# Mutating a minibinder against a bacterial pyrophosphokinase

The target was bacterial 2-amino-4-hydroxy-6-hydroxymethyldihydropteridine pyrophosphokinase.

Target sequence: MLASLGLGGNVGDVAAAFVAALRALAAAPGIRLTALSSVYRTPPWGKRDQPDFLNMAALLQTALPPRELLARCLDAERALGRLRLERWGPRTIDIDILTYGETIIDEPELKIPHPRLAERAFALGPLAEIAPRLRFGGRDVTDWLAATTQAGIDIDPAASAILRAAKLLDNGRE

Starting binder sequence: RPLTKEERDERKAERMAKSPEYEYTMREIDDAIDYLARSDDPRDRRAYRLAKRFRAILRRKKAQ

Folding the sequences together gives this model.
Amino acid sequence: MLASLGLGGNVGDVAAAFVAALRALAAAPGIRLTALSSVYRTPPWGKRDQPDFLNMAALLQTALPPRELLARCLDAERALGRLRLERWGPRTIDIDILTYGETIIDEPELKIPHPRLAERAFALGPLAEIAPRLRFGGRDVTDWLAATTQAGIDIDPAASAILRAAKLLDNGRE
Amino acid sequence: RPLTKEERDERKAERMAKSPEYEYTMREIDDAIDYLARSDDPRDRRAYRLAKRFRAILRRKKAQ
């Protein structure tokens, strides 16, 4: 099953947190990362001297049921908290399941597609980079993105380079 | 008016140059650039170009 994830954060070394979380997910049995977007930045609402929020999207192939995939995402978030408690506090990133094939789930703890995906340029933009024709709610990601009114999303050059250099999709060839 | 991409890069570089984490972050950027410089993947080459441009800004801000 093809699933899509959104990752976001604005506390601490977010690029390293994305790398660590994705590496942990890729190590889980039944998960294979297939695509990673660039890392994008959005300014905080109305506060120009605050750090940017960083977002990215990932595609993965998984044999895990949606609730098991959620558990792996939560494990990755918690593992990061343990590693960085002294410097960045207990939580540095969030990982959301955006889509899981064409599955629709509407449960108190699990909603797929993510209920706010259609409204969020910071999720749609990165997702459109790697899966422009991915469909949910009767539209392609690019059509959803065009319907949003949010602006100010662009690539963060340092975070994107750090992510790419981690070789999360490569199998270690020389 | 909203900040341009270039203005956001400048402000981020200014914050990073003054950060107590500067040396750690610069090492991450340098390592990433060195790795990406050897790749033929078009997305790696794009990330390389953008990171080199940002590193130049960051070095200027550190020197000020």

None of these binders was made or tested, so every structure and binding effect is a prediction.

1. With tyrosine in place of Asp9, the binder was expected to bind far less tightly than the starting design. Asp9, in the binder's first helix, had formed a salt bridge with the target's Arg41. The mutant could not be placed reliably on the target, plausibly because a bulky, neutral ring could not replace that charge pair.

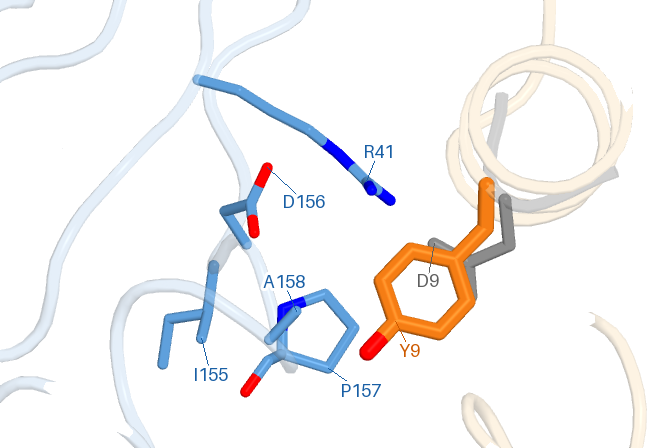
Tyrosine in place of Asp9, overlaid on the earlier pose near target Arg41, with the old side chain gray, the new one orange and target residues blue. Throughout, dashed lines are the polar contacts of just the one model drawn; the text counts only contacts that most of the models share.

2. The modeled complex suggested that leucine in place of Tyr35 loosened binding relative to the starting design. From the binder's second helix, tyrosine had rested against target Ala165 and Lys167, whereas leucine reached only Ala165. The shorter reach probably cost more than was gained from a new contact between binder Lys12 and target Arg41.

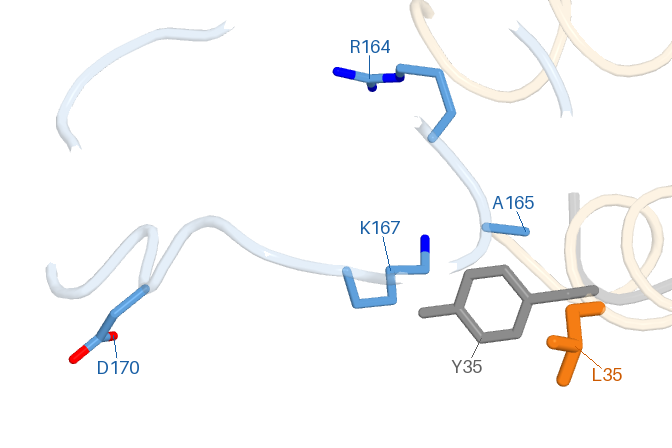
Leucine in place of Tyr35, beside target Ala165 and Lys167.

3. What arginine in place of Lys5, glycine in place of Asp40 and glutamate in place of Ala56 did together was sharply reduce predicted binding. Lys5, in the first helix, had made a backbone hydrogen bond to target Arg41 and touched target Asp154. The binder's Asp40, in a loop, and Ala56, in the third helix, had no lasting target contacts. No dependable complex emerged, and no single mutation could be blamed.

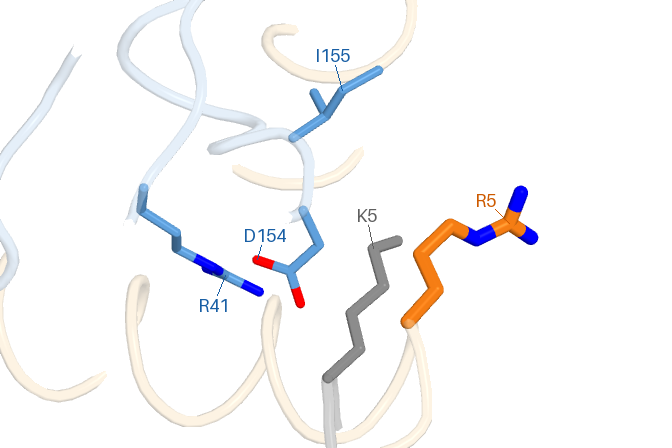
Arginine in place of Lys5, overlaid on the earlier pose near target Arg41 and Asp154.

4. With glycine in place of Ala51, the binder was expected to bind much less tightly. This third-helix alanine had only grazed target Pro157 and Ala161, yet without it the binder's position became uncertain. Glycine's flexible backbone and missing methyl group may have destabilized the helix.

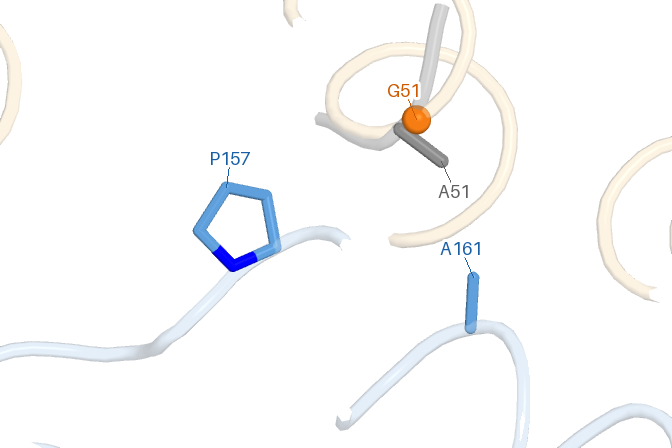
Glycine in place of Ala51, overlaid on the earlier pose near target Pro157 and Ala161.

5. The modeled complex suggested that glutamate in place of Lys61 tightened binding. Neither side chain, near the end of the third helix, made steady contact with the target, so the contacts did not explain the gain. This mutant replaced the starting design as the current lead.

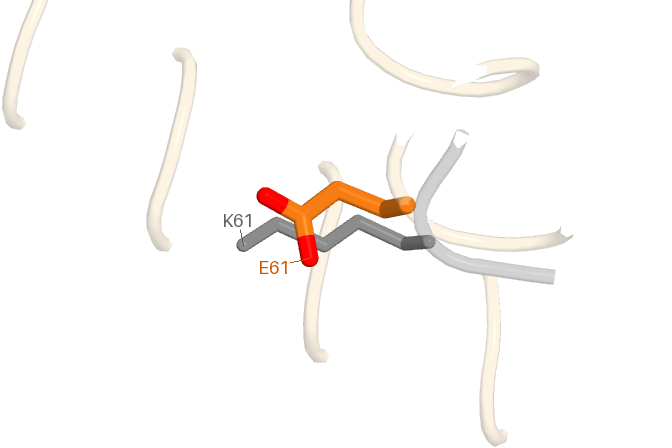
Glutamate in place of Lys61, with no target residue close enough to be drawn.

6. What glutamate in place of Tyr35 did was greatly reduce predicted binding relative to the current lead. The ring had lain against target Ala165 and Lys167, and the mutant had no trustworthy placement. Although glutamate can pair with lysine, this result and the earlier leucine suggested that the site preferred tyrosine's broad packing surface.

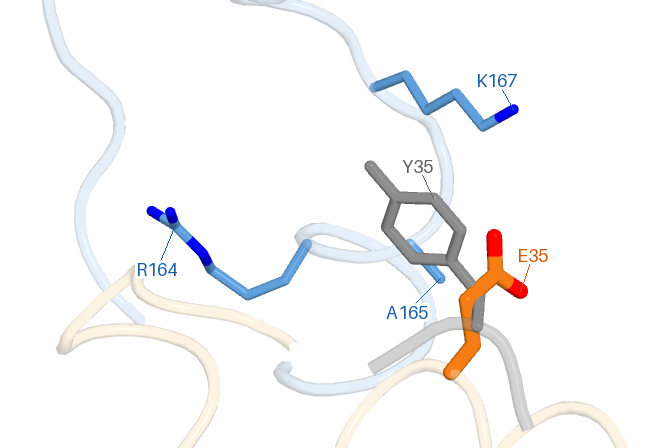
Glutamate in place of Tyr35, overlaid on the earlier pose near target Arg164, Ala165 and Lys167.

7. With tyrosine in place of Lys12, the binder was expected to bind more tightly. The first-helix lysine had touched target Asp156 and formed a salt bridge with it. Tyrosine kept the contact, exchanged the bridge for a hydrogen bond and also leaned against target Arg41, where a neutral ring probably fitted better than a positive charge. Binder Lys5 and Arg8 no longer held like charges near that arginine, though Lys5 lost its contact with target Asp154. The mutation joined the current lead.

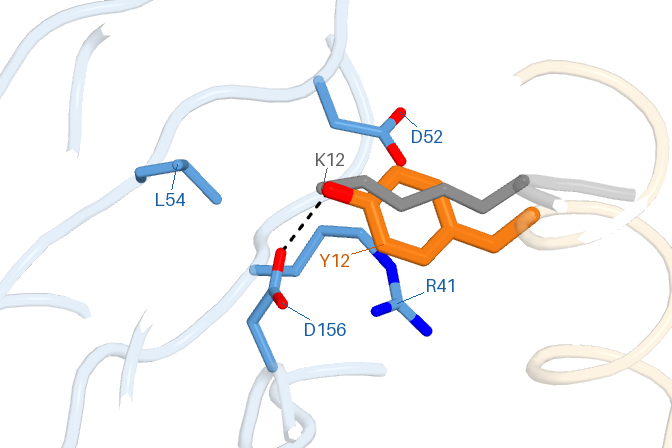
Tyrosine in place of Lys12, among target Arg41, Asp52, Leu54 and Asp156.

8. The modeling suggested that arginine in place of Glu21 loosened binding severely. This second-helix glutamate had no persistent target partner, yet reversing its charge in this design left no reliable complex. The contacts offered no explanation.

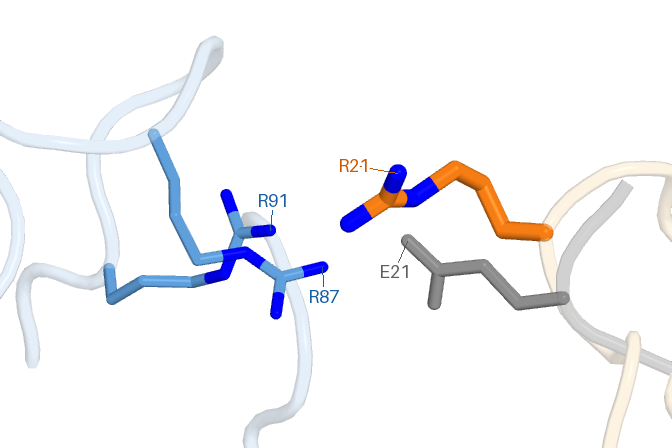
Arginine in place of Glu21, overlaid on the earlier pose near target Arg87 and Arg91.

9. What histidine in place of Arg15, tryptophan in place of Tyr35 and glutamine in place of Asp44 did was cut predicted binding steeply. The binder's Arg15 and Asp44, in the first and third helices, had formed salt bridges with target Asp52 and Arg164, respectively. Its Tyr35 had touched target Ala165 and Lys167, hydrogen-bonding to the latter. The mutant could not be positioned with confidence, and any of the three mutations might have been responsible.

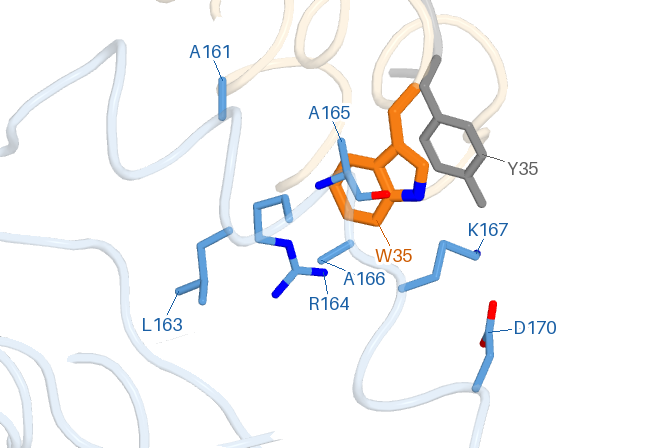
Tryptophan in place of Tyr35, overlaid on the earlier pose near target Arg164, Ala165 and Lys167.

10. With methionine in place of Ala32, the binder was expected to bind far less tightly. This second-helix alanine had nestled against target Ala161 and Ile162. The mutant found no convincing fit, probably because the helices met too closely to admit a long side chain.

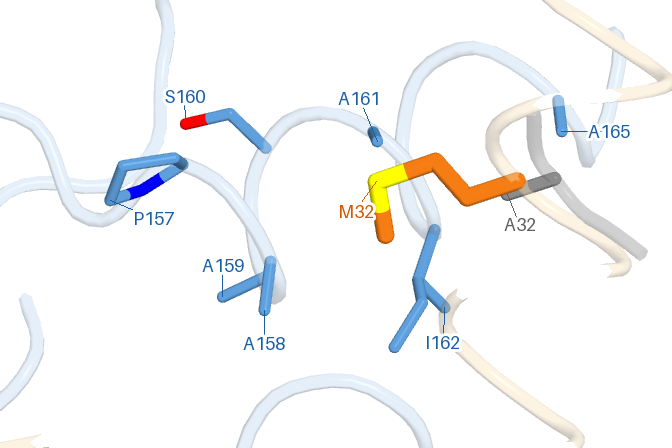
Methionine in place of Ala32, overlaid on the earlier pose near target Ala161 and Ile162.

11. The modeling suggested that phenylalanine in place of Tyr24 greatly loosened binding. The second-helix tyrosine had merely brushed target Asp13, but removing its hydroxyl left the complex poorly defined. A polar group may have suited this position, although so faint a contact hardly explained so large a loss.

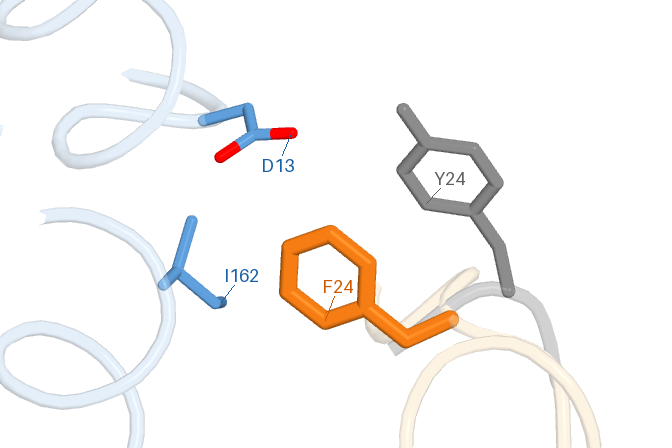
Phenylalanine in place of Tyr24, overlaid on the earlier pose near target Asp13 and Ile162.

12. What tyrosine in place of Arg46 did was reduce predicted binding by a wide margin. The third-helix arginine had skimmed target Ser38 and Ile155, and tyrosine skimmed only Ile155. Elsewhere, binder Arg43 gained contact with target Arg164, and binder Arg15 no longer sat near target Arg41. These modest shifts did not account for the drop.

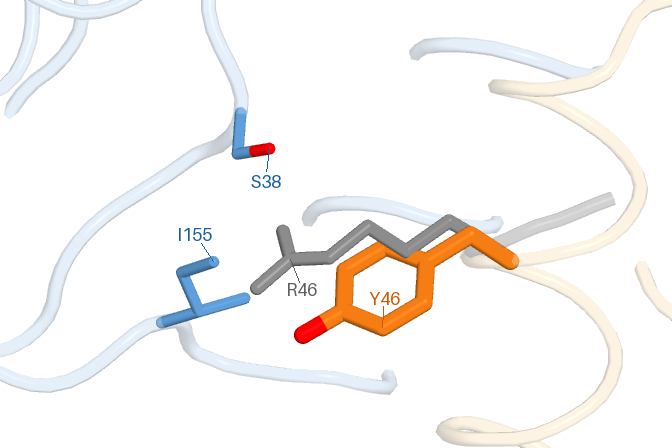
Tyrosine in place of Arg46, near target Ser38 and Ile155.

13. With tyrosine in place of Leu36, the binder was expected to bind much less tightly. Leucine, in the second helix, had fitted against target Ala161, Arg164 and Ala165. No credible binding arrangement remained, suggesting that the larger, more rigid ring crowded this patch.

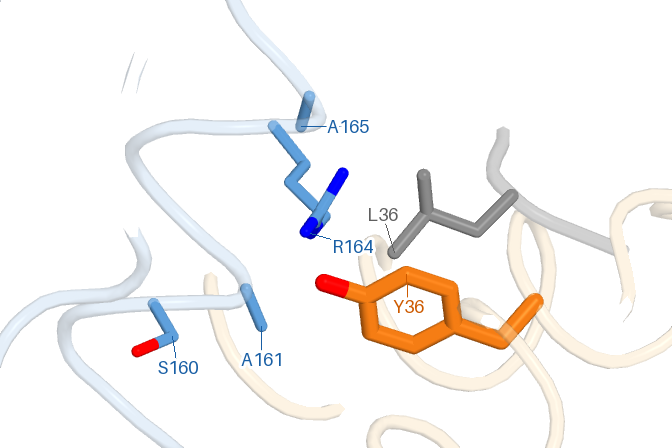
Tyrosine in place of Leu36, near target Ala161, Arg164 and Ala165.

14. The modeled complex suggested that leucine in place of Ile29 tightened binding. Both side chains met target Ala158 from the second helix, but binder Tyr24 now also reached target Arg87 and Trp88. Leucine branches farther from the backbone and generally suits helices better, which may have let this helix settle differently. The mutation was carried forward.

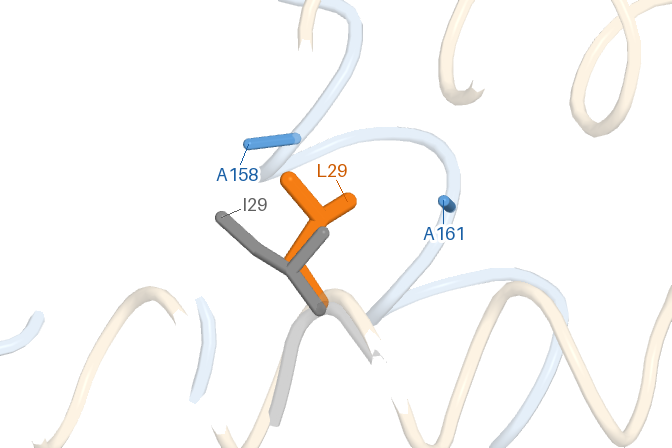
Leucine in place of Ile29, beside target Ala158 and Ala161.

15. What tyrosine in place of Arg46 did, when tried on the updated lead, was leave predicted binding about as it was. Faint contacts with target Ser38, Glu129 and Ile155 shrank to Ile155 alone, and binder Arg43 came near the like charge of target Arg164. The contacts did not reveal why the same mutation had been so costly before, and it was not kept.

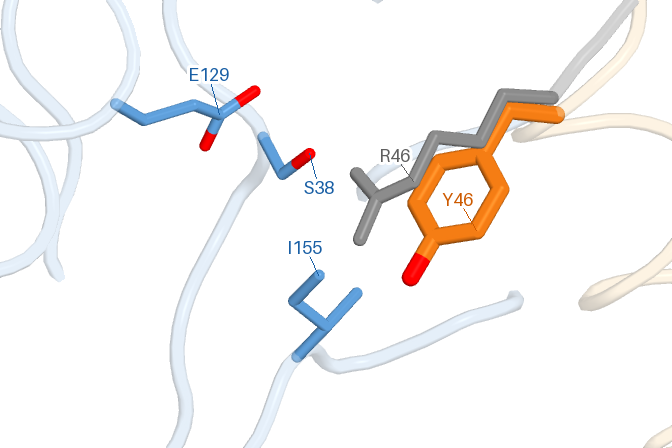
Tyrosine in place of Arg46, near target Ser38, Glu129 and Ile155.

16. With glutamine in place of Glu28, leucine in place of Ala47 and phenylalanine in place of Leu50, the binder was expected to bind less tightly. Glutamine preserved the second helix's contact with target Ile162. In the third helix, Leu47 pressed against target Ser160, Ala161 and Arg164, where alanine had only grazed Arg164, and position 50 switched from target Ile155 to Pro157. Further contacts appeared elsewhere, though binder Tyr24 lost target Trp88. The added bulk may have disturbed the fit, but the three effects could not be separated.

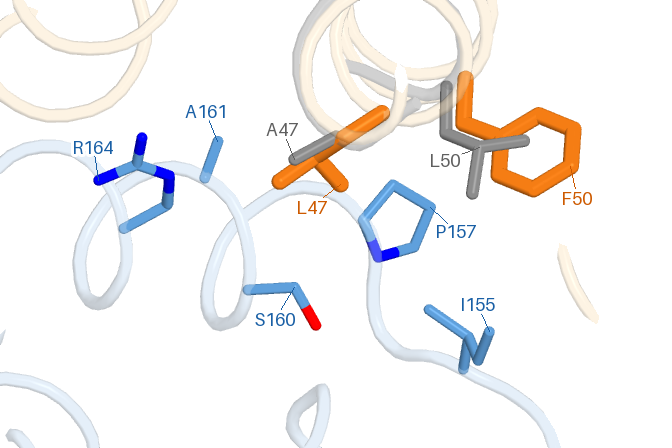
Leucine in place of Ala47 and phenylalanine in place of Leu50, near target Ile155, Pro157, Ser160, Ala161 and Arg164.

17. The modeled complex suggested that asparagine in place of Glu14, asparagine in place of Tyr24 and glutamate in place of Arg43 together tightened binding. Position 14, in the first helix, had no steady target contact either way. Position 24 stayed polar but gave up target Arg87 and Trp88, and its hydrogen bond to target Asp13 faded to a light touch. Third-helix Arg43 had rested against target Arg164, so glutamate may have relieved repulsion while hardly touching it. Binder Tyr12 and Glu21 gained contacts with target Asp52 and Gly12, respectively, while binder Leu50 left target Ile155. All three mutations were kept, though none could be credited alone.

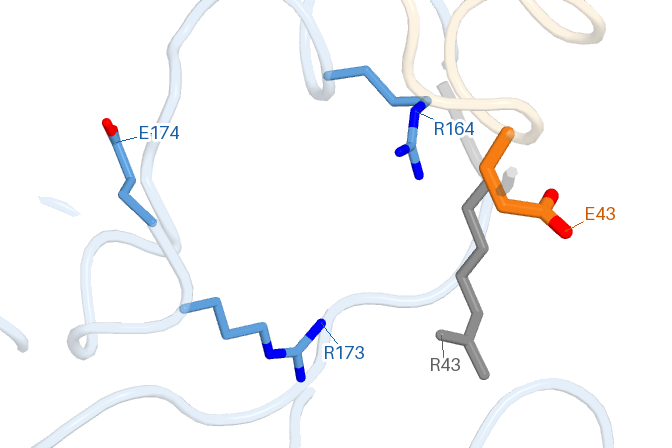
Glutamate in place of Arg43, near target Arg164, Arg173 and Glu174.

18. What arginine in place of Glu21, alanine in place of Arg38 and aspartate in place of Leu50 did was leave predicted binding essentially unchanged. Binder Arg21 kept the contact with target Gly12 and added a salt bridge to target Asp13. Position 38, in the second helix, still lacked a steady partner, and position 50 still only brushed target Pro157. Binder Lys5 regained target Asp154 but approached the like charge of target Arg41. Arginine at position 21 had fared badly before, so its effect apparently depended on the surrounding sequence. The current lead stood.

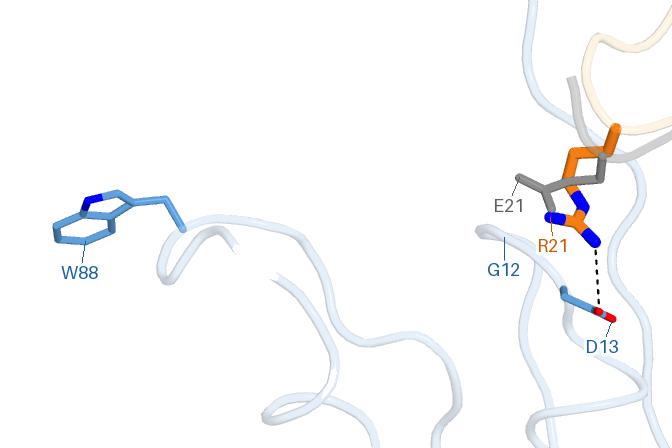
Arginine in place of Glu21, near target Gly12, Asp13 and Trp88.

The best design overall was mutant 17, carrying Tyr12, Asn14, Asn24, Leu29, Glu43 and Glu61. It was predicted to bind far more tightly than the starting design, through a confidently modeled interface.

Final binder sequence: RPLTKEERDERYANRMAKSPEYENTMRELDDAIDYLARSDDPEDRRAYRLAKRFRAILRREKAQ

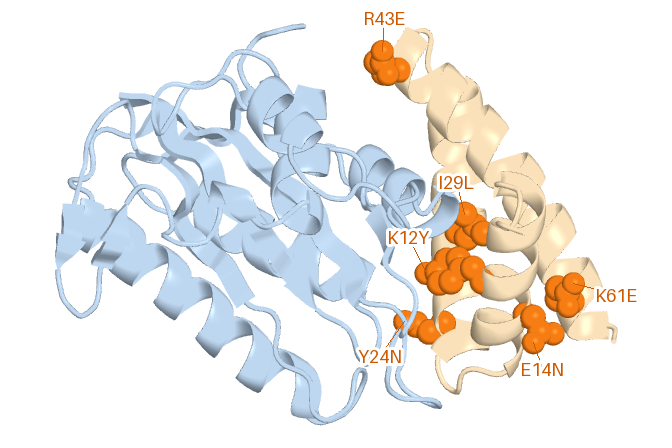
The whole final complex, with the target pale blue, the binder pale orange and side chains that differ from the start as orange spheres.

The predictions favored a polar first helix, with binder Arg8, Asp9 and Arg15 paired to target Asp154, Arg41 and Asp52, and tyrosine at position 12 contacting target Arg41, Asp52 and Asp156. Along the target's stretch from Pro157 to Lys167, they favored closely sized binder side chains: leucine at 29 and 36, alanine at 32 and tyrosine at 35. Binder Phe54 covered target Pro157 and Ala158, and binder Asp41 and Asp44 paired with target Arg164, though none of these three was mutated alone.

The predictions disfavored trading the binder's Asp9 for a neutral ring, enlarging Ala32 or Leu36, replacing Tyr35, or putting phenylalanine at 24 or glycine at 51. Matching charge and size appeared to matter more than simply adding contacts.